The target is thioredoxin from Amygdalobacter.

Target sequence: MTKSVEIDNENFQEVVANGTHLIELGGDGCSGCIALKPIVMDLLPKYPDVIYHNVVVTHRTSEICHRYEIDRIPALLVIHNGVLVASVKGFQPAEILDLWLEDVISKLK

Starting binder sequence: PSEFFKEFDFNPEDITEEELQAFMEYLRETLGGMSDEDVYYFIRNNPDFRQMFKYYRKLIRRRRRRQ

The two are predicted to dock like this:
């Protein structure tokens, strides 16, 4: 089981430099974030090579949001070998998210 | 109904009113029985709504093939 790594502004580029990473950006007081997390956790077993990170947006992680123009949480980023290959902002229903992630991952070799 | 098309810049040639109504019903059911006003605010607050709609169409096509 992949576990969340403590990502911050300083280590982010090193952490995602290799492999396929799913970054979930969230925060306190975010009902959409609370609703999204179990949906993501249910989907992750289908993608055992994907490394999941749950990132709370704070001043120590804010440069991630600036880099990828994330102005709203919840958000999901797929980063493959250090490159952003897909993103989605806002809550997504489970069936929609499943198809999105399937499509994104299938295009990575 | 046509106000929705204008606000979210949907091309009527790409989306029928029936399809939009079905999508709104899907959202209402999936999100716990929201009112029409609540669905409107959900969409307004979701900047990737067009991407969501793209995958909704894919979902519907897959459901039809399974039946």
């Amino acid at each position: 089981m992949t576990k969340s790594v403590e990502i911050d502004n300083e280590n982010f580029q090193e952490v995602v430099a290799n492999g396929t990473h799913l970054i979930e950006l969230g925060g306190d007081g975010c009902s959409g974030c609370i609703a999204l997390k179990p949906i993501v956790m249910d989907l992750l077993p289908k993608y055992p090579d994907v490394i999941y990170h749950n990132v709370v947006v704070t001043h120590r992680t804010s440069e991630i949001c600036h880099r990828y123009e994330i102005d709203r949480i919840p958000a999901l980023l797929v980063i493959h070998n250090g490159v952003l290959v897909a993103s989605v902002k806002g809550f997504q229903p489970a069936e929609i998210l499943d198809l999105w992630l399937e499509d994104v991952i299938s295009k990575l070799k | 109904p046509s106000e929705f098309f204008k606000e979210f810049d949907f091309n009527p040639e790409d989306i029928t009113e029936e399809e939009l109504q079905a999508f709104m019903e899907y959202l209402r059911e999936t999100l716990g029985g929201m009112s029409d006003e609540d669905v409107y605010y959900f969409i307004r607050n979701n900047p990737d709504f067009r991407q969501m709609f793209k995958y909704y169409r894919k979902l519907i096509r897959r459901r039809r093939r399974r039946q």

Every structure and every change in binding described here was predicted by a computer model, and none was measured.

## Variant 1: F23M

The first substitution, F23M in the binder's second helix, was predicted to improve binding. Neither side chain made steady contact with the target, so we have to look elsewhere. Binder D48 picked up packing against target K89, and binder Q51 formed a hydrogen bond to the backbone of target S87. Meanwhile, binder M52 traded the target's P93 and I96 for V88. Perhaps the flexible methionine let the helices settle differently, though that is only an inference. This became the best design so far.

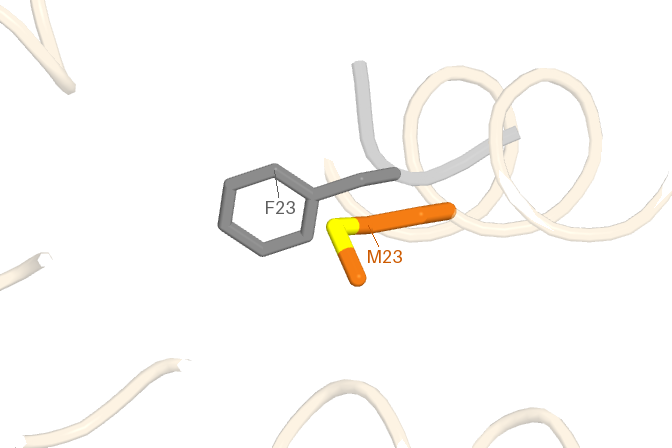
F23M, with no target residue near enough to draw; close-ups show the old side chain in gray, the new one in orange and target residues in blue. Dashes in these pictures mark polar contacts in a single prediction; the text counts only contacts that most of the models share.

## Variant 2: N46D and D48E

Two substitutions in a binder loop, N46D and D48E, left predicted binding about the same. N46 had made hydrogen bonds to target Q92 and the backbone of F91, and aspartate replaced these with a salt bridge to target R72. The longer E48 kept the hydrogen bond to the target's K89 backbone but lost V88. Gains and losses may have cancelled, and the pair was not kept.

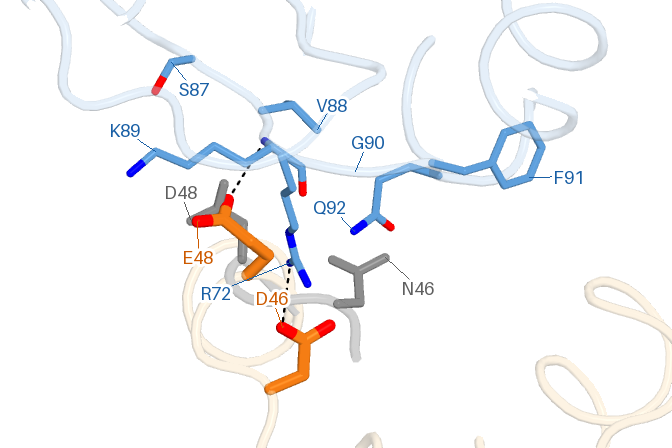
N46D and D48E with target R72 and the stretch from S87 to Q92.

## Variant 3: Y55F

Y55F, in the binder's fourth helix, made no appreciable difference to predicted binding. Removing the hydroxyl cost a hydrogen bond to target D103, but the ring still lay against target L99, W100 and D103. In the binder loop, N46 lost its hydrogen bonds while D48 gained a salt bridge to target R72. The ring apparently sufficed in this setting. Tyrosine stayed.

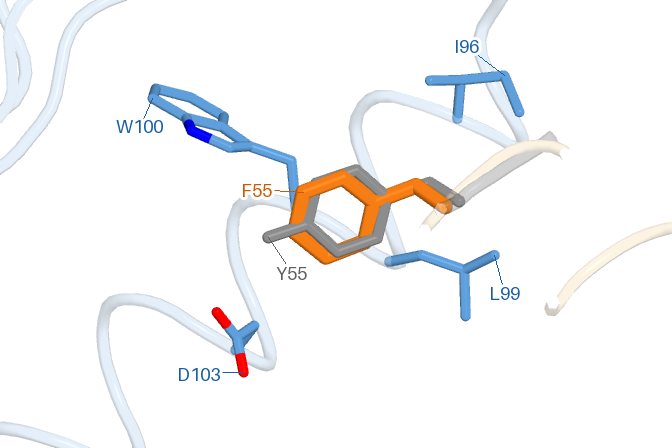
Y55F beside target I96, L99, W100 and D103.

## Variant 4: D48F and L59V

Together, D48F and L59V were predicted to impair binding greatly. Phenylalanine at binder position 48 still touched target K89, but lost the hydrogen bond to its backbone and the contact with V88. In the fourth helix, L59 had rested on target E95 and I96, whereas the shorter valine reached only E95. The whole binder shifted, too. Either substitution could have been responsible, and both were dropped.

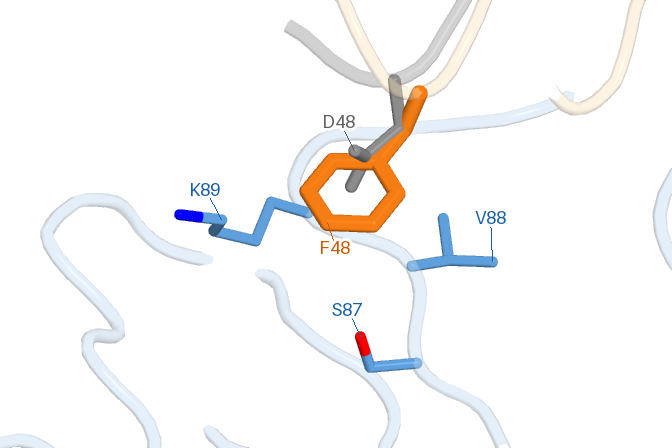
D48F next to target S87, V88 and K89.

## Variant 5: N46E and R62F

A large predicted loss of binding followed N46E and R62F. The model could no longer place the binder reliably, so we have only the old contacts to go on. Binder R62 had just grazed target L99, while N46 had hydrogen-bonded to target F91 and Q92. Glutamate is longer and cannot donate a hydrogen bond as an amide can, which makes it a suspect, but R62F cannot be cleared. Neither was kept.

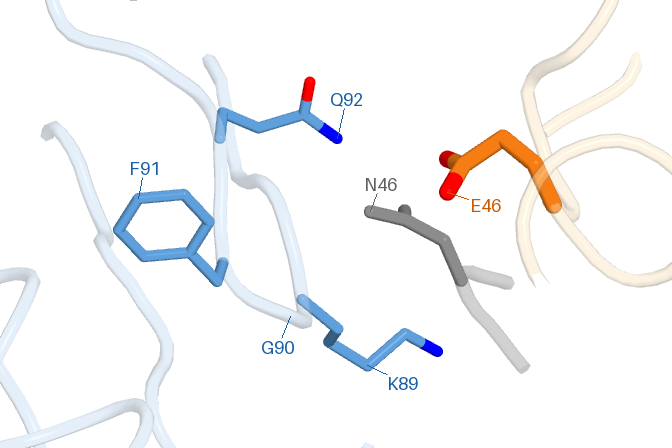
N46E, with the variant laid onto the earlier pose, near target K89, G90, F91 and Q92.

## Variant 6: M52Y

With M52Y, predicted binding was essentially unchanged. This methionine in the binder's fourth helix had nestled against target V88, Q92 and W100. Tyrosine kept V88 and Q92, gave up W100 and added a hydrogen bond to the target's K89 backbone. The site seemed to have room for a ring without rewarding it, and methionine remained.

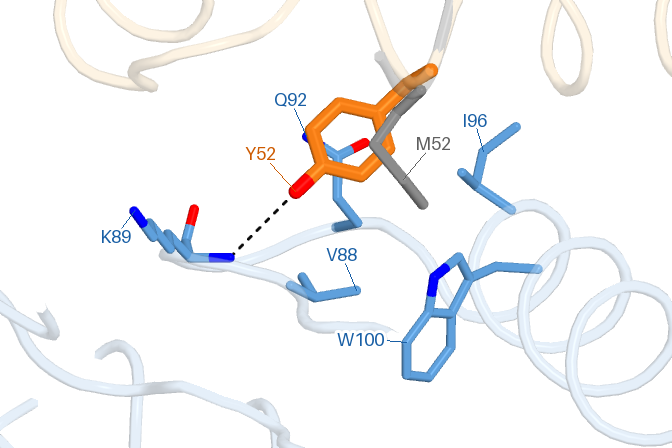
M52Y among target V88, K89, Q92, I96 and W100.

## Variant 7: Y56W

Y56W was predicted to impair binding severely. Binder Y56, also in the fourth helix, had done two jobs, packing on target P93 and I96 and hydrogen-bonding to target Q92. Tryptophan kept the packing but not the hydrogen bond, and binder T30 came away from target P93. A new salt bridge from binder K54 to target D103 did not make up the difference. The missing hydroxyl, the extra bulk or both may explain why this variant was discarded.

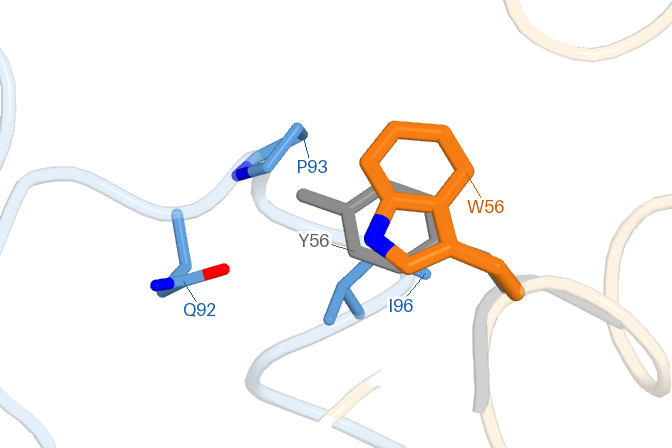
Y56W against target Q92, P93 and I96.

## Variant 8: Y56L

Leucine at the same position, Y56L, also brought a steep drop in predicted binding. This time no dependable bound structure emerged. Leucine is hydrophobic, but it has neither a flat ring to lay on target P93 nor a polar tip for target Q92. A greasy side chain alone was apparently not enough, so Y56 was retained.

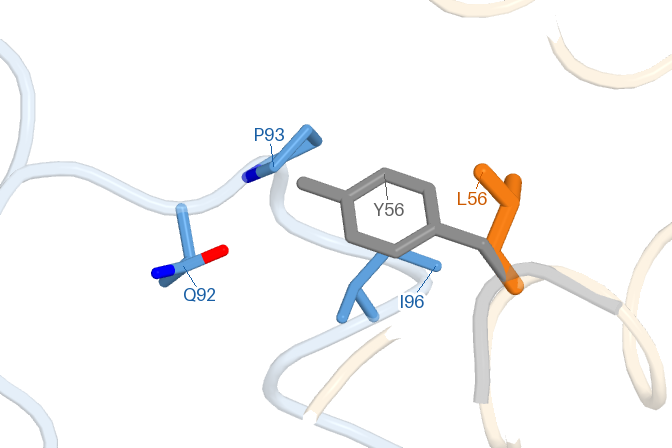
Y56L with target Q92, P93 and I96.

## Variant 9: Y56E and L59E

The combination of Y56E and L59E was predicted to impair binding greatly, and it left the binder's placement uncertain. Both original side chains had covered target I96, and L59 had also touched target E95. Glutamates would put negative charge over a hydrophobic patch and beside an acidic residue. That is a plausible problem, although we cannot divide the loss between them. The pair was set aside.

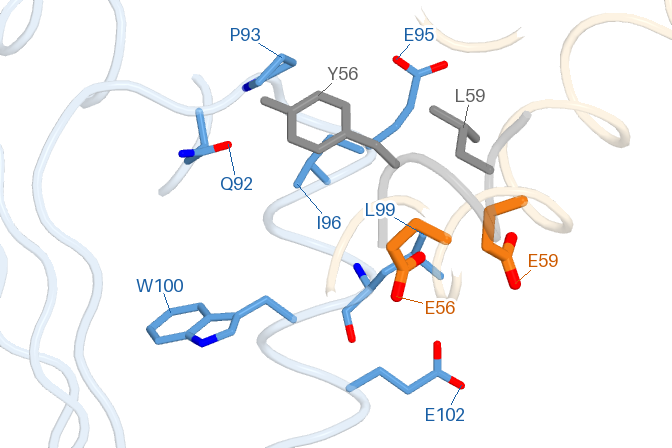
Y56E and L59E, laid onto the earlier pose, with target residues including Q92, P93, E95, I96 and L99.

## Variant 10: N46A and D48V

Back in the binder loop, N46A with D48V sharply impaired predicted binding. No trustworthy pose was found. The original residues had hydrogen-bonded to the target's backbone at F91 and K89, and neither alanine nor valine has a side chain that can do so. This suggests that the exposed backbone needed polar partners, without telling us which mattered more. Neither substitution went forward.

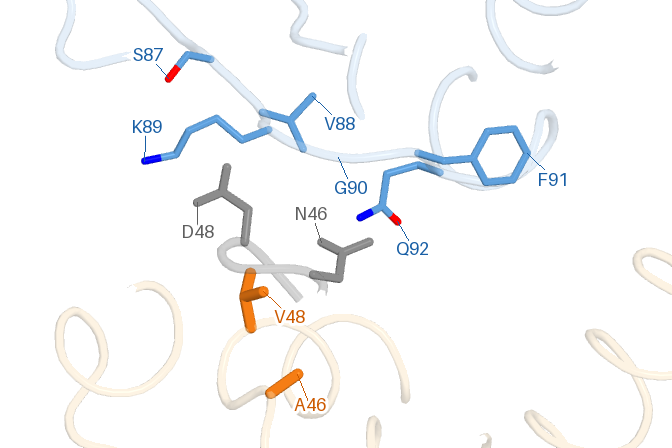
N46A and D48V, laid onto the earlier pose, along the target from S87 to Q92.

## Variant 11: P1S and L59F

P1S and L59F together were predicted to improve binding greatly. The binder's first residue had no steady contact with the target as either proline or serine. F59 lay against target E95 and I96, just as leucine had. A broader ring may have covered that surface more fully, but the partners were unchanged and neither substitution was tried alone, so the credit belongs to the pair. Both joined F23M in the new best design so far.

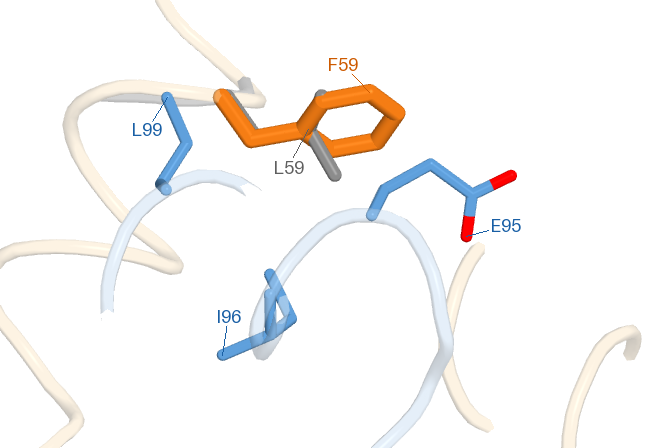
L59F beside target E95, I96 and L99.

## Variant 12: Y55F

Y55F, now made on this new background, was predicted to impair binding. As before, the ring kept its packing and lost the hydrogen bond to target D103, while binder N46 lost its hydrogen bonds. This time binder F42 also left target F91. Notice that the same substitution had been neutral earlier, so the hydroxyl's value seemed to depend on the rest of the interface. Tyrosine was kept.

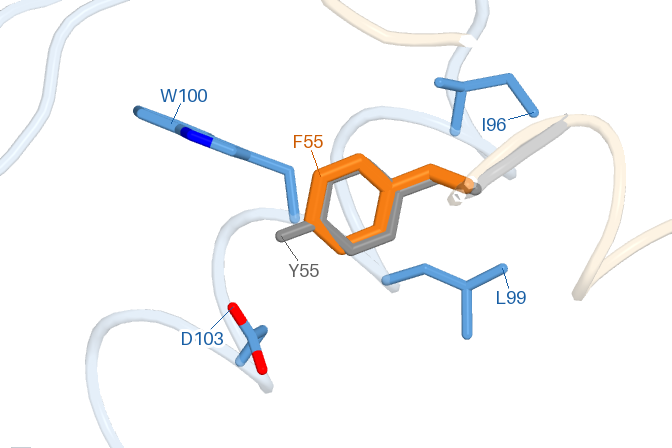
Y55F with target I96, L99, W100 and D103.

## Variant 13: N46D

On its own, N46D impaired predicted binding. The binder's hydrogen bonds from this position to target F91 and Q92 vanished, and aspartate found no steady partner. Binder D48 formed a salt bridge with target R72, but binder F42 lost target F91. The amide probably helped hold the loop in place. The earlier, neutral variant containing N46D had a different background and also carried D48E, which may explain the contrast. Asparagine stayed.

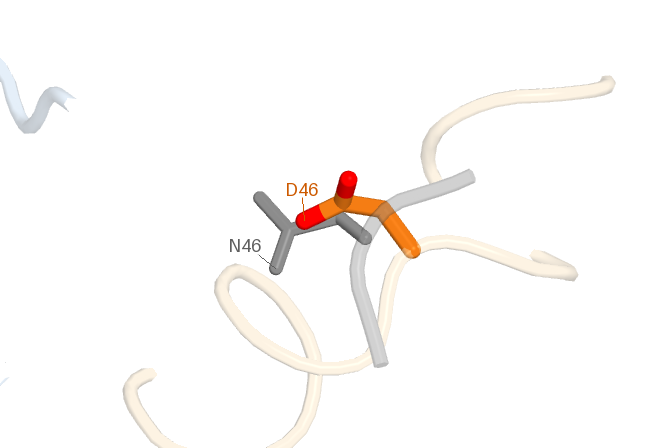
N46D, with the old binder laid onto the new pose and no target residue near enough to draw.

## Variant 14: Y55A

Predicted binding fell steeply with Y55A, and the model could not settle on a bound arrangement. Alanine removed the ring that had spanned target L99, W100 and D103. Compare phenylalanine, which had kept that packing and done less harm or none: the ring appeared to matter more than its hydroxyl. The substitution was not adopted.

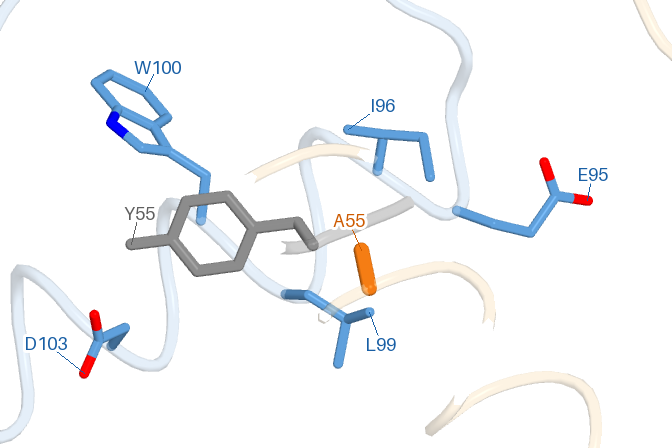
Y55A, laid onto the earlier pose, facing target E95, I96, L99, W100 and D103.

## Variant 15: Y56T

Y56T was predicted to impair binding severely, again with no reliable placement of the binder. Threonine has a hydroxyl, but on a short, branched side chain. It probably could neither reach target Q92 nor cover target P93 and I96 as the tyrosine had. Y56 remained.

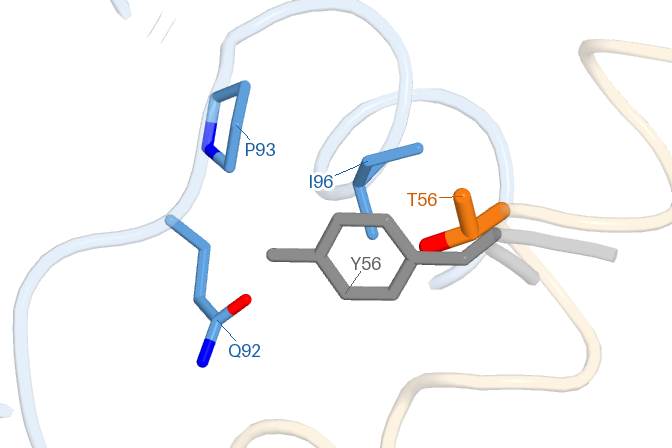
Y56T near target Q92, P93 and I96.

## Variant 16: F42L

In the binder's third helix, F42L was predicted to impair binding. F42 had packed against target F91, and the smaller leucine made no lasting contact. The neighboring binder loop rearranged as well, with N46 losing its hydrogen bonds and D48 pairing with target R72. The contact between the two rings may have steadied this side of the interface, and phenylalanine was retained.

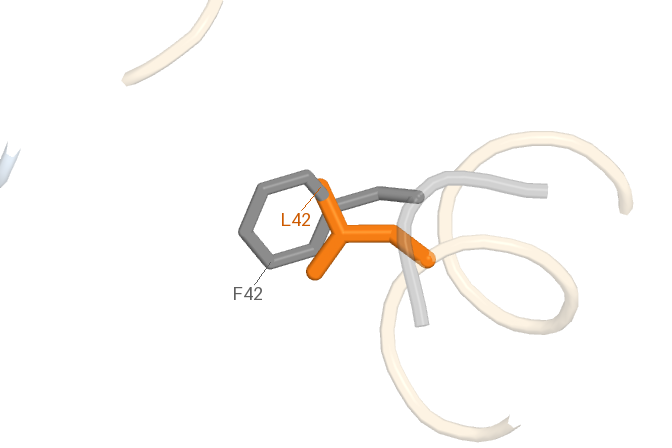
F42L, with the old binder laid onto the new pose and no target residue close enough to show.

## Variant 17: D48S and Y55F

D48S combined with Y55F produced a large predicted loss of binding, and no credible bound structure. Y55F alone had done less damage on this background, so D48S seems to have added to it. Serine may have been too short to keep the hydrogen bond to the target's K89 backbone or the packing on V88. Both were dropped.

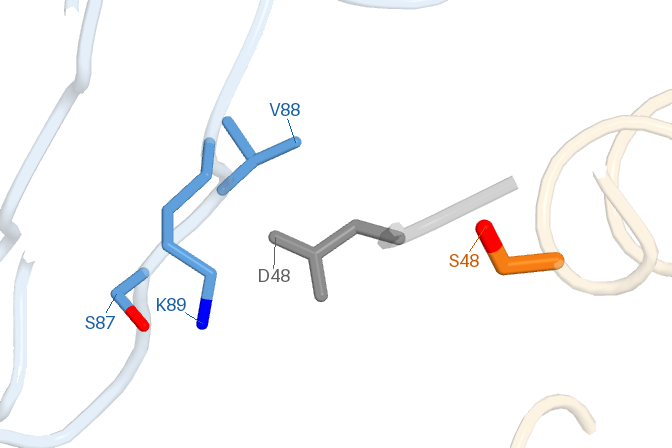
D48S, laid onto the earlier pose, beside target S87, V88 and K89.

## What the predictions favor

The best design overall was variant 11, carrying P1S, F23M and L59F. It was predicted to bind far better than the starting design, with a confidently modelled interface.

Final binder sequence: SSEFFKEFDFNPEDITEEELQAMMEYLRETLGGMSDEDVYYFIRNNPDFRQMFKYYRKFIRRRRRRQ

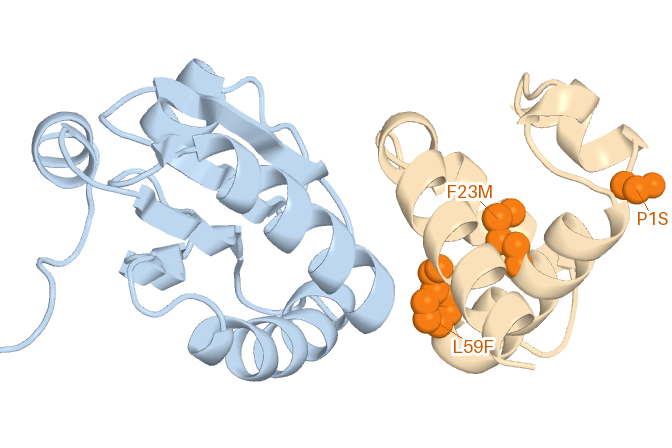
The final complex, with the target in pale blue, the binder in pale orange and the side chains that differ from the start as orange spheres.

So what did this target want? The predictions favored aromatic side chains over its hydrophobic surface. Binder position 56 was especially demanding: only tyrosine, of the residues tried, was tolerated, covering target P93 and I96 while hydrogen-bonding to Q92. Position 55 needed a ring against target L99 and W100, preferably with a hydroxyl for D103. Phenylalanine was favored at position 42, against target F91, and at position 59, against target E95 and I96, though the latter arrived together with P1S. Position 52 accepted methionine or tyrosine. Binder Y26, T30 and L31 added packing on target P93 or F91 but were never varied.

Along the target's exposed backbone at K89 and F91, the predictions favored polar partners: asparagine at binder position 46, and aspartate or possibly glutamate at 48. They argued against shrinking the aromatic residues, enlarging Y56 or trading the loop's hydrogen bonds for a salt bridge to target R72, which never came with a gain. From paired substitutions, they also cautioned against nonpolar residues at binder positions 46 and 48, and against acidic ones over target E95 and I96.